Interviewer: What is the target, and where does the binder sit?

Designer: It is ribosome-binding factor A from Gammaproteobacteria. A 63-residue minibinder is modelled with two helices lying across a site made of target helices, strands and loops. The structures are computed, and each effect rests on how a prediction rates the interface, with nothing measured.

Interviewer: The target sequence is: MSKEFSRSERISEGIQKALSKLIIDNIRDPRIGMVSINYVEVSKDYAVAKVYVSFIDLLDSEAISSAVDALNGAASYLRKMLSSELALRSTPKLRFLVDKVGKRASQISDLIDQALAADAAVNGGASLKFDNDENKKR

The starting binder is: SEFERQYKRAERLIRIRSKAYEKELKKLAKNPELKKEYKELAIQFKNFLFTFKLYMEKMVRDQ

In silico complex, binder last:
Amino acid sequence: MSKEFSRSERISEGIQKALSKLIIDNIRDPRIGMVSINYVEVSKDYAVAKVYVSFIDLLDSEAISSAVDALNGAASYLRKMLSSELALRSTPKLRFLVDKVGKRASQISDLIDQALAADAAVNGGASLKFDNDENKKR
Amino acid sequence: SEFERQYKRAERLIRIRSKAYEKELKKLAKNPELKKEYKELAIQFKNFLFTFKLYMEKMVRDQ
Repeated sequence: MSKEFSRSERISEGIQKALSKLIIDNIRDPRIGMVSINYVEVSKDYAVAKVYVSFIDLLDSEAISSAVDALNGAASYLRKMLSSELALRSTPKLRFLVDKVGKRASQISDLIDQALAADAAVNGGASLKFDNDENKKR
Repeated sequence: SEFERQYKRAERLIRIRSKAYEKELKKLAKNPELKKEYKELAIQFKNFLFTFKLYMEKMVRDQ
């Protein structure tokens, strides 16, 4: 049996780390905010890498969709930089997808949305007290 | 200043998201049948923290 999964995992991790830095350092599109690359799935023939992202600073679904479109519009540019960064013979095409498909990702997004909505509802007074009463325990 | 506002906003965002990750990880840790789900979420949390570190470093560099 081939070692394809081990090579695939190595390439996926390399892409995740390199793209995280490349996007932060080189992409200035205002639609693209704070991007987290949650995981990367490389196809078996290594032709395509699906890059599952979330946006740390975006709550609105239309804004998120616009940001993903912007990332996909920059995909060939990012692919060229990725090829140079990782010195790969053949760099997969990049396809950026919102990480909402996994059940756990949805639960985290829901918890974050609830916390931010509650903060916004109270924030007429500008009070943010997520960790004050926990300081003496930790 | 604009830097201080952005820095405070970023600190708030990481705190909120980290607490959400920790809450769900604690929940998954209680159920051995969900060991795979726990590992997957822990990797996502690690990747989130890595990304946040990069954004904070760039924000400081750009000042």

How does the binder mutation E37D compare with this starting reference?

Designer: E37, in helix 2, only grazes target R104. The mutant is predicted to underperform the reference. It has no reliable pose, so contacts cannot explain why.

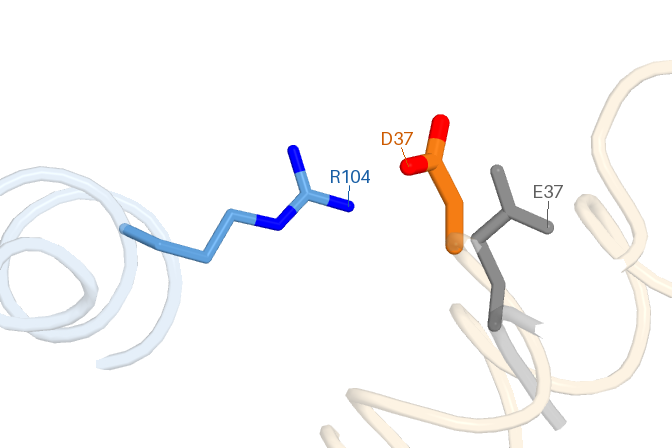
E37D near target R104, with the old side chain gray, the new one orange and target residues blue. Here and below, any dashes link polar atoms that lie close in one sampled model; the text follows the consensus of the predictions, so the two can differ.

Interviewer: Does Q44R push affinity up or down?

Designer: Q44, in helix 2, rests against target N38. Predicted affinity goes far up, and this becomes the reference. The pose shifts, and arginine keeps N38 while reaching target Y39 and V101 and forming a salt bridge with D99. Its length and positive charge probably suit that acidic spot.

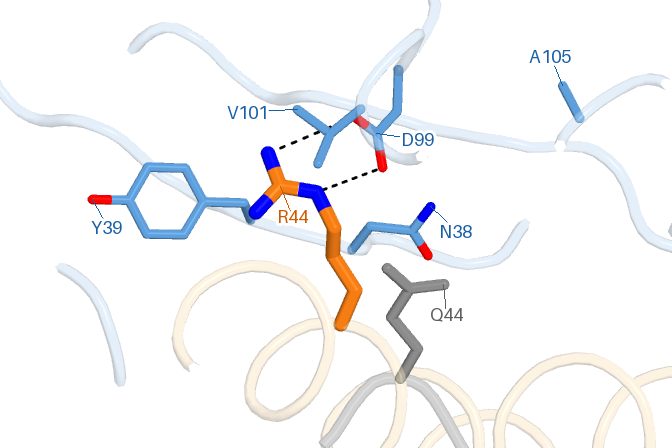
Q44R with target N38, Y39, D99 and V101.

Interviewer: Do R9V and L54E make a better or worse binder?

Designer: R9, in helix 1, brushes target D57, while L54, in helix 2, lies against target S20, K21 and I24. A far worse binder is predicted. In a shifted pose, valine meets target L128 and glutamate keeps only K21. A charge beside nonpolar I24 may be costly, though neither mutation is isolated.

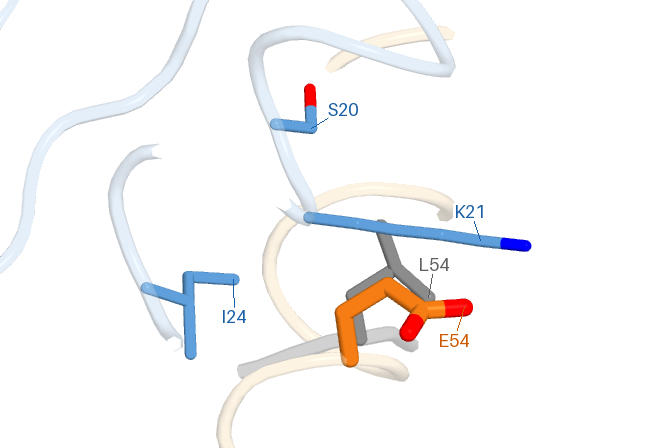
L54E with target S20, K21 and I24.

Interviewer: Do R17W and T51N strengthen or weaken the complex?

Designer: R17, in helix 1, touches target I108, and T51, in helix 2, touches target S36. They strengthen the modelled complex, and both join the reference. Tryptophan covers target S54, I56 and I112 and hydrogen-bonds to the I56 backbone. Asparagine keeps S36 and adds hydrogen bonds to target S20 and the I37 backbone. Broader packing, polar pairing or both could be responsible.

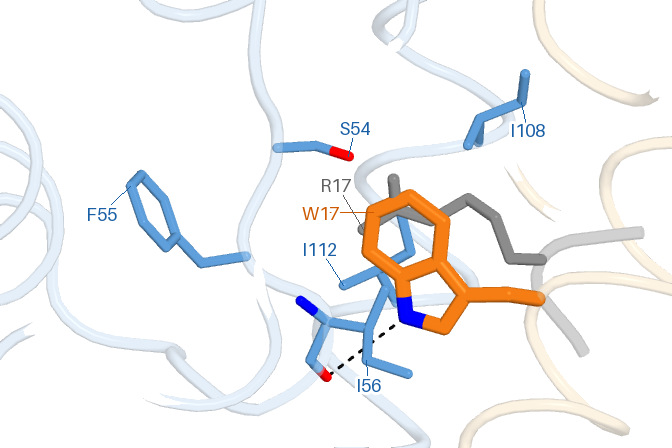
R17W with target S54, I56, I108 and I112.

Interviewer: Do A20L and Y55V sacrifice binding strength?

Designer: A20, in helix 1, nestles against target I108 and L111, and Y55, in helix 2, against target M34. Yes, predicted strength is sacrificed. Leucine keeps only I108, valine meets target I24 instead of M34, and binder E24 loses I108. Leucine may be too bulky here, though valine could contribute.

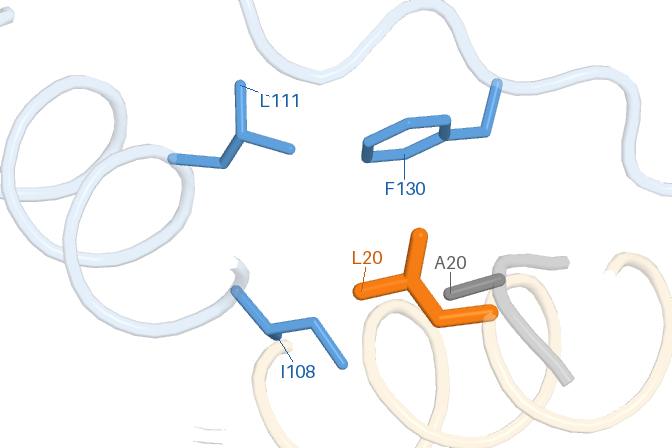
A20L with target I108, L111 and F130.

Interviewer: Would L13M with F52N make binding worse or better?

Designer: L13, in helix 1, contacts target I56 and D57. F52, in helix 2, spans target M34, V35, S36 and I56. Worse, by prediction. Methionine retains only I56, and asparagine just skims M34 and I56. Reduced packing at either position could explain it.

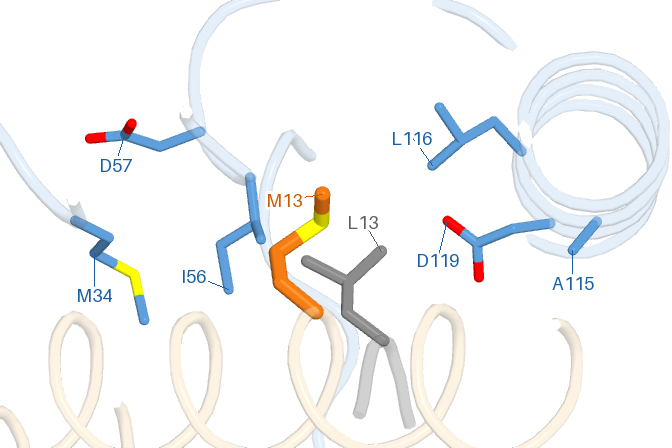
L13M with target M34, I56 and D57.

Interviewer: How does Y55N compare with the reference?

Designer: Y55 leans on target M34. The mutant is expected to match the reference, which stays. Asparagine touches target I24 and M34 and hydrogen-bonds to the V35 backbone, which may make up for the missing ring.

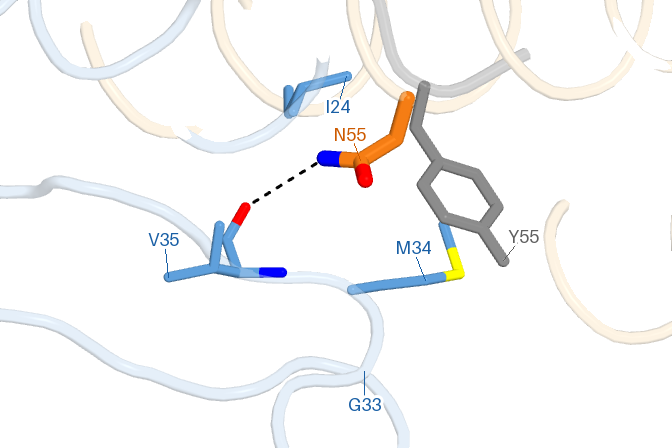
Y55N with target I24, G33, M34 and V35.

Interviewer: Does N47I move affinity up or down?

Designer: N47, in helix 2, sits against target Q16 and N38 and hydrogen-bonds to the N38 backbone. Predicted affinity goes far down. No trustworthy pose emerges, but isoleucine's side chain cannot make that bond, a plausible cause.

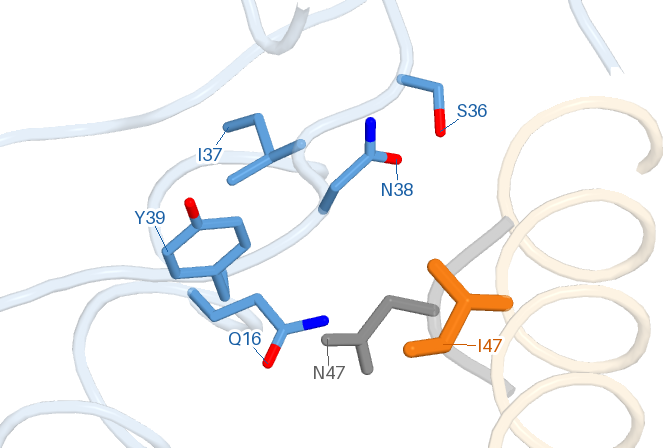
N47I with target Q16, I37 and N38.

Interviewer: Is the binder better or worse with A10N and N51T?

Designer: A10, in helix 1, touches target M34. N51 touches target S36 and bonds to S20 and the I37 backbone. It is predicted to be worse. The new N10 keeps M34, while threonine keeps S36 but loses both hydrogen bonds. That suggests N51 matters, although A10N may share the cost.

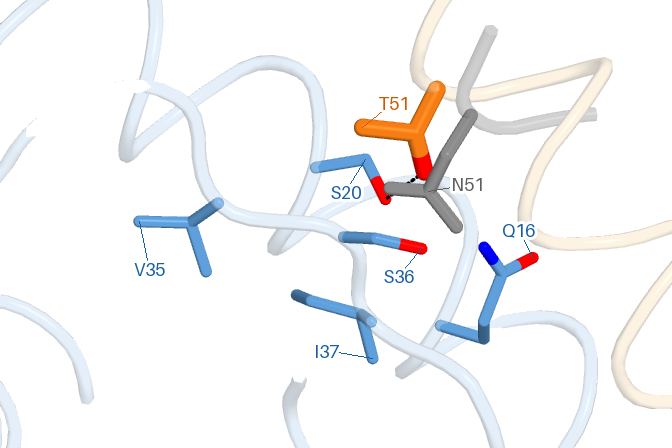
N51T with target S20, S36 and I37.

Interviewer: Is the complex stronger or weaker with R12W and F48R?

Designer: R12, in helix 1, forms a salt bridge with target D119, and F48, in helix 2, rests on target I56. Weaker, as modelled. Tryptophan finds no lasting contact, and the new arginine trades I56 for a hydrogen bond to target S54. That bond probably cannot repay the lost charge pair and nonpolar packing.

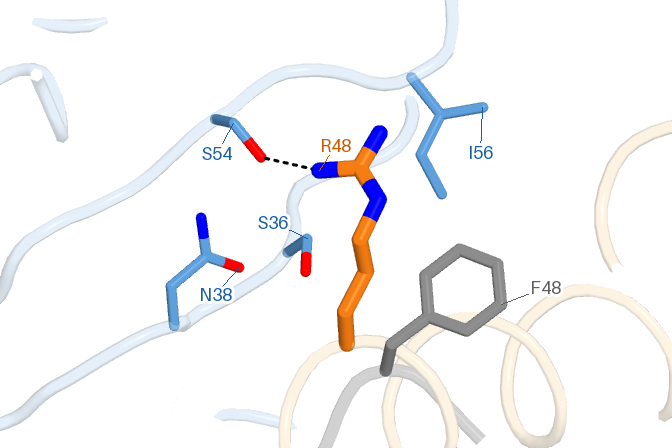
F48R with target S54 and I56.

Interviewer: Do R9P and R61S give up binding strength?

Designer: R9 lightly touches target D57, and R61, in helix 2, pairs with target D25. Yes, computed strength falls. Neither replacement holds a target contact. Losing the D25 salt bridge may hurt, as may putting proline inside a helix.

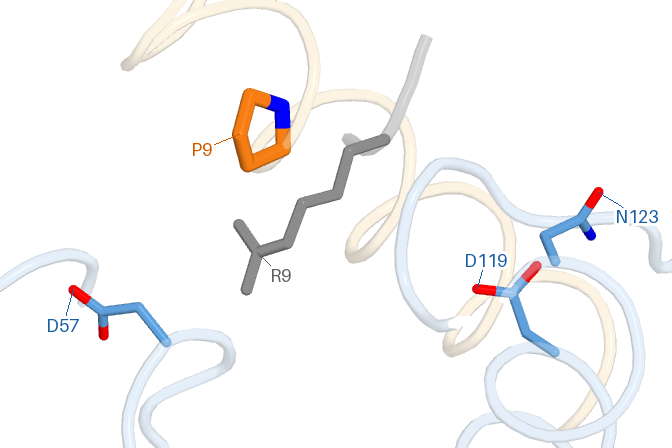
R9P with target D57, D119 and N123.

Interviewer: Would binding be worse or better with I14G and F52I?

Designer: I14, in helix 1, grazes target M34 and I56, while F52 covers both, plus target V35 and S36. Better, the prediction says, and both enter the reference. Glycine has no steady contact, and isoleucine only brushes M34 and I56. Elsewhere, binder R9 bridges to target D57, binder A20 reaches target I112, and binder Y55 bonds to the target G33 backbone. Less bulk may let those residues settle closer.

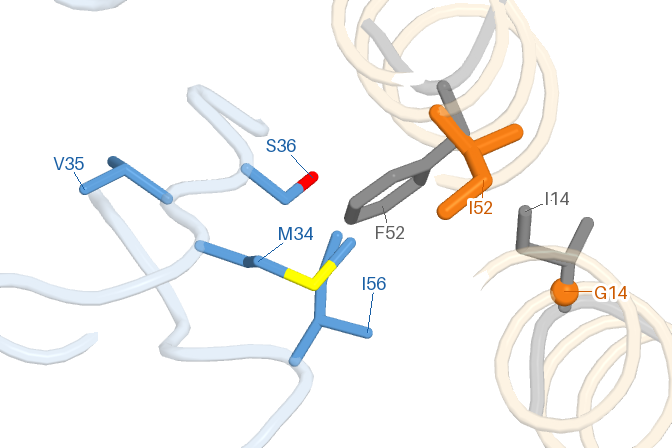
F52I and I14G with target M34, V35, S36 and I56.

Interviewer: How does the reversal I52F compare?

Designer: I52 makes only glancing contact with target M34 and I56. The mutant is predicted to match the reference, so I52 stays. Phenylalanine rests on M34, while some contacts elsewhere disappear. Since either residue serves, I14G probably accounts for the preceding gain.

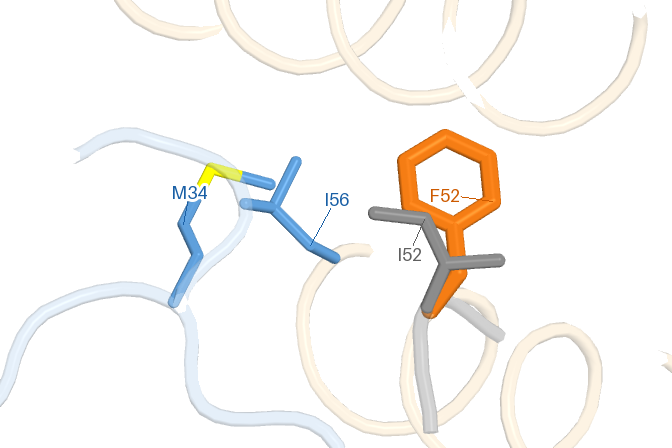
I52F with target M34 and I56.

Interviewer: Which way does R5D push affinity?

Designer: R5, in helix 1, has no stable target contact. Neither direction, by prediction, and the reference stands. Aspartate makes no lasting contact either, probably why reversing the charge is tolerated.

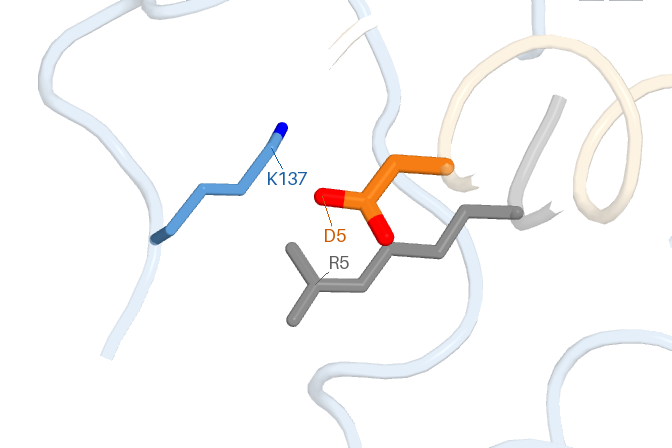
R5D with target K137.

Interviewer: Do R5W and A20I give a better or worse binder?

Designer: R5 is unengaged, while A20 fits against target I108, L111 and I112. A worse binder is expected. The pose moves, tryptophan grazes target N123, isoleucine keeps only I108, and binder E24 loses target Q107 and I108. As with A20L, crowding is plausible, though neither is tested alone.

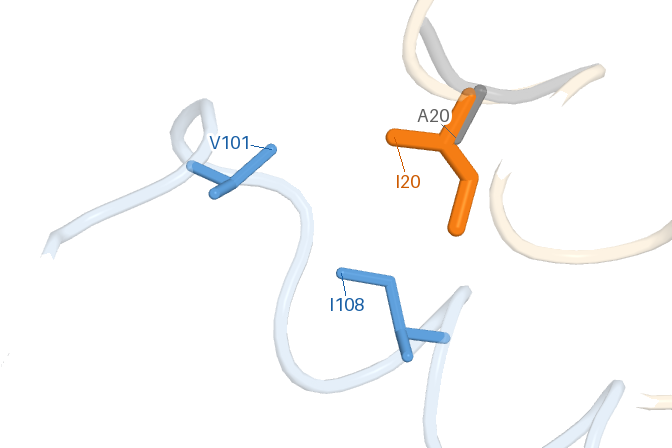
A20I with target V101 and I108, the old binder laid onto the new pose.

Interviewer: Do Q6I and E24V strengthen or weaken the complex?

Designer: Both sit in helix 1, where Q6 has no steady partner and E24 lies against target Q107 and I108. They greatly weaken the predicted complex. Isoleucine meets target M34 and valine target I112 in a shifted pose. Despite new helix 2 contacts, the salt bridges to target D57 and D119 vanish. Either nonpolar replacement might favor this poorer arrangement.

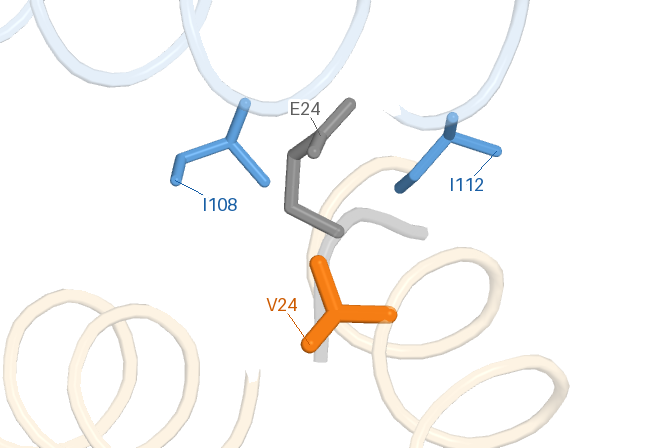
E24V with target I108 and I112, the old binder laid onto the new pose.

Interviewer: Does Y55H sacrifice strength?

Designer: Y55 now contacts target I24, M34 and V35 and hydrogen-bonds to the G33 and V35 backbones. No, predicted strength is preserved, and the reference keeps tyrosine. Histidine retains the packing and the V35 bond. Asparagine makes that bond too, so it may matter more than ring size.

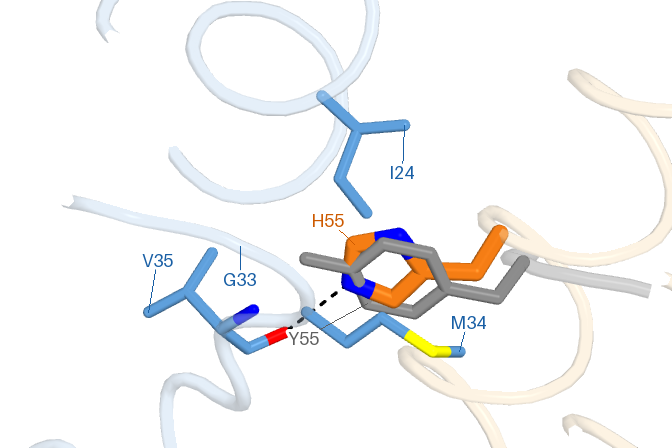
Y55H with target I24, G33, M34 and V35.

Interviewer: Would R44Y with F50D bind worse or better?

Designer: R44 touches target N38 and bridges to D99, while F50, in helix 2, lies on target K17 and S20. Far worse, by prediction. There is no dependable pose to inspect, but removing the positive charge, the aromatic surface or both could explain it.

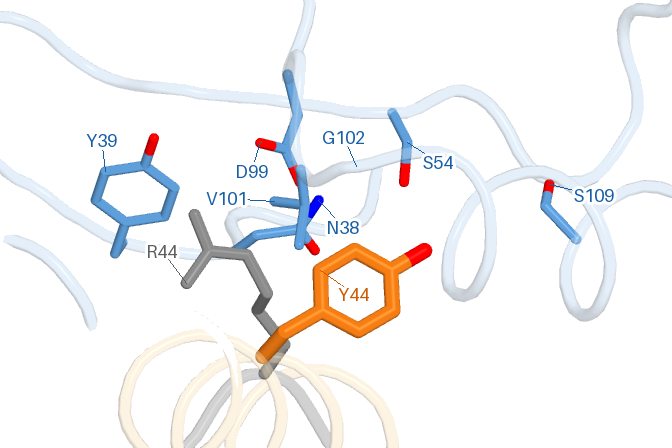
R44Y with target N38, Y39 and D99.

Interviewer: How do L13V and Y55Q fare against the reference?

Designer: L13 touches target I56 and D57, and Y55 engages target I24 and G33 through V35. The mutant is predicted to underperform. Valine loses D57, while glutamine keeps I24, M34 and the V35 bond but loses the V35 packing and G33 bond. Since position 55 tolerates other polar residues, I suspect L13V, though it is not isolated.

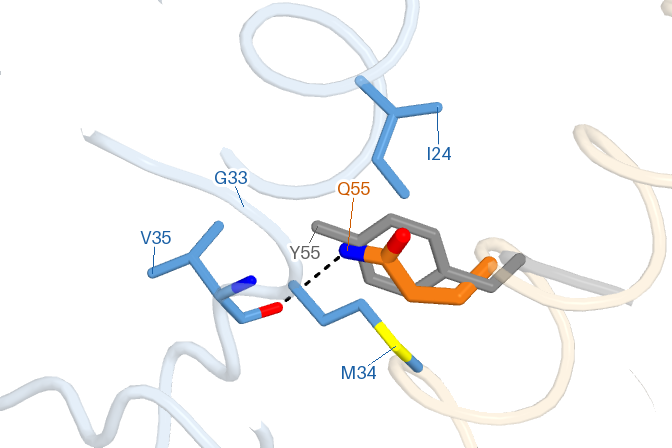
Y55Q with target I24, G33, M34 and V35.

Interviewer: Which design ranks best overall?

Designer: The one carrying I14G, R17W, Q44R, T51N and F52I, predicted to bind far better than the start: SEFERQYKRAERLGRIWSKAYEKELKKLAKNPELKKEYKELAIRFKNFLFNIKLYMEKMVRDQ

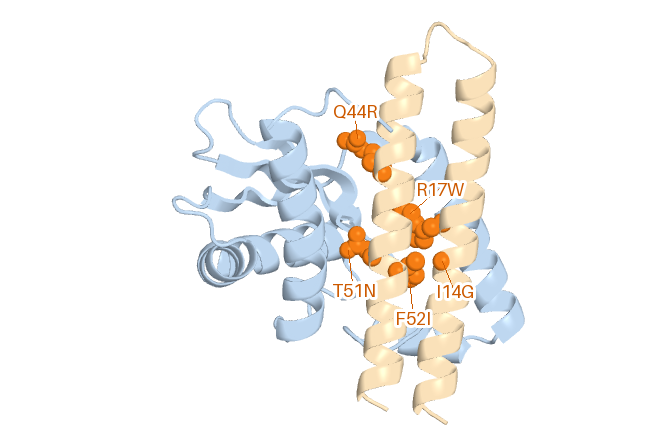
The whole final complex, with the target pale blue, the binder pale orange and side chains that differ from the start as orange spheres.

Interviewer: What does this target want from a binder?

Designer: The predictions most clearly favor arginine at binder position 44, reaching target D99, and asparagine at 47, bonding to the target N38 backbone. Single mutations support both.

Paired mutations suggest the rest less firmly. Helix 1 does well with tryptophan at 17 against target I56 and I112, leucine at 13, glutamate at 24, and small residues at 14 and 20. Helix 2 suits nonpolar side chains at 48, 50 and 54, with asparagine at 51 bonding to target S20. Binder R12 and R61 complement target D119 and D25.

Binder position 55 accepts tyrosine, histidine or asparagine, all able to bond to the target backbone, while 52 takes isoleucine or phenylalanine and 5 takes either charge. The predictions lean against bulk at 20, proline within helix 1, charges at 48, 50 or 54, and nonpolar replacements at 24 or 47.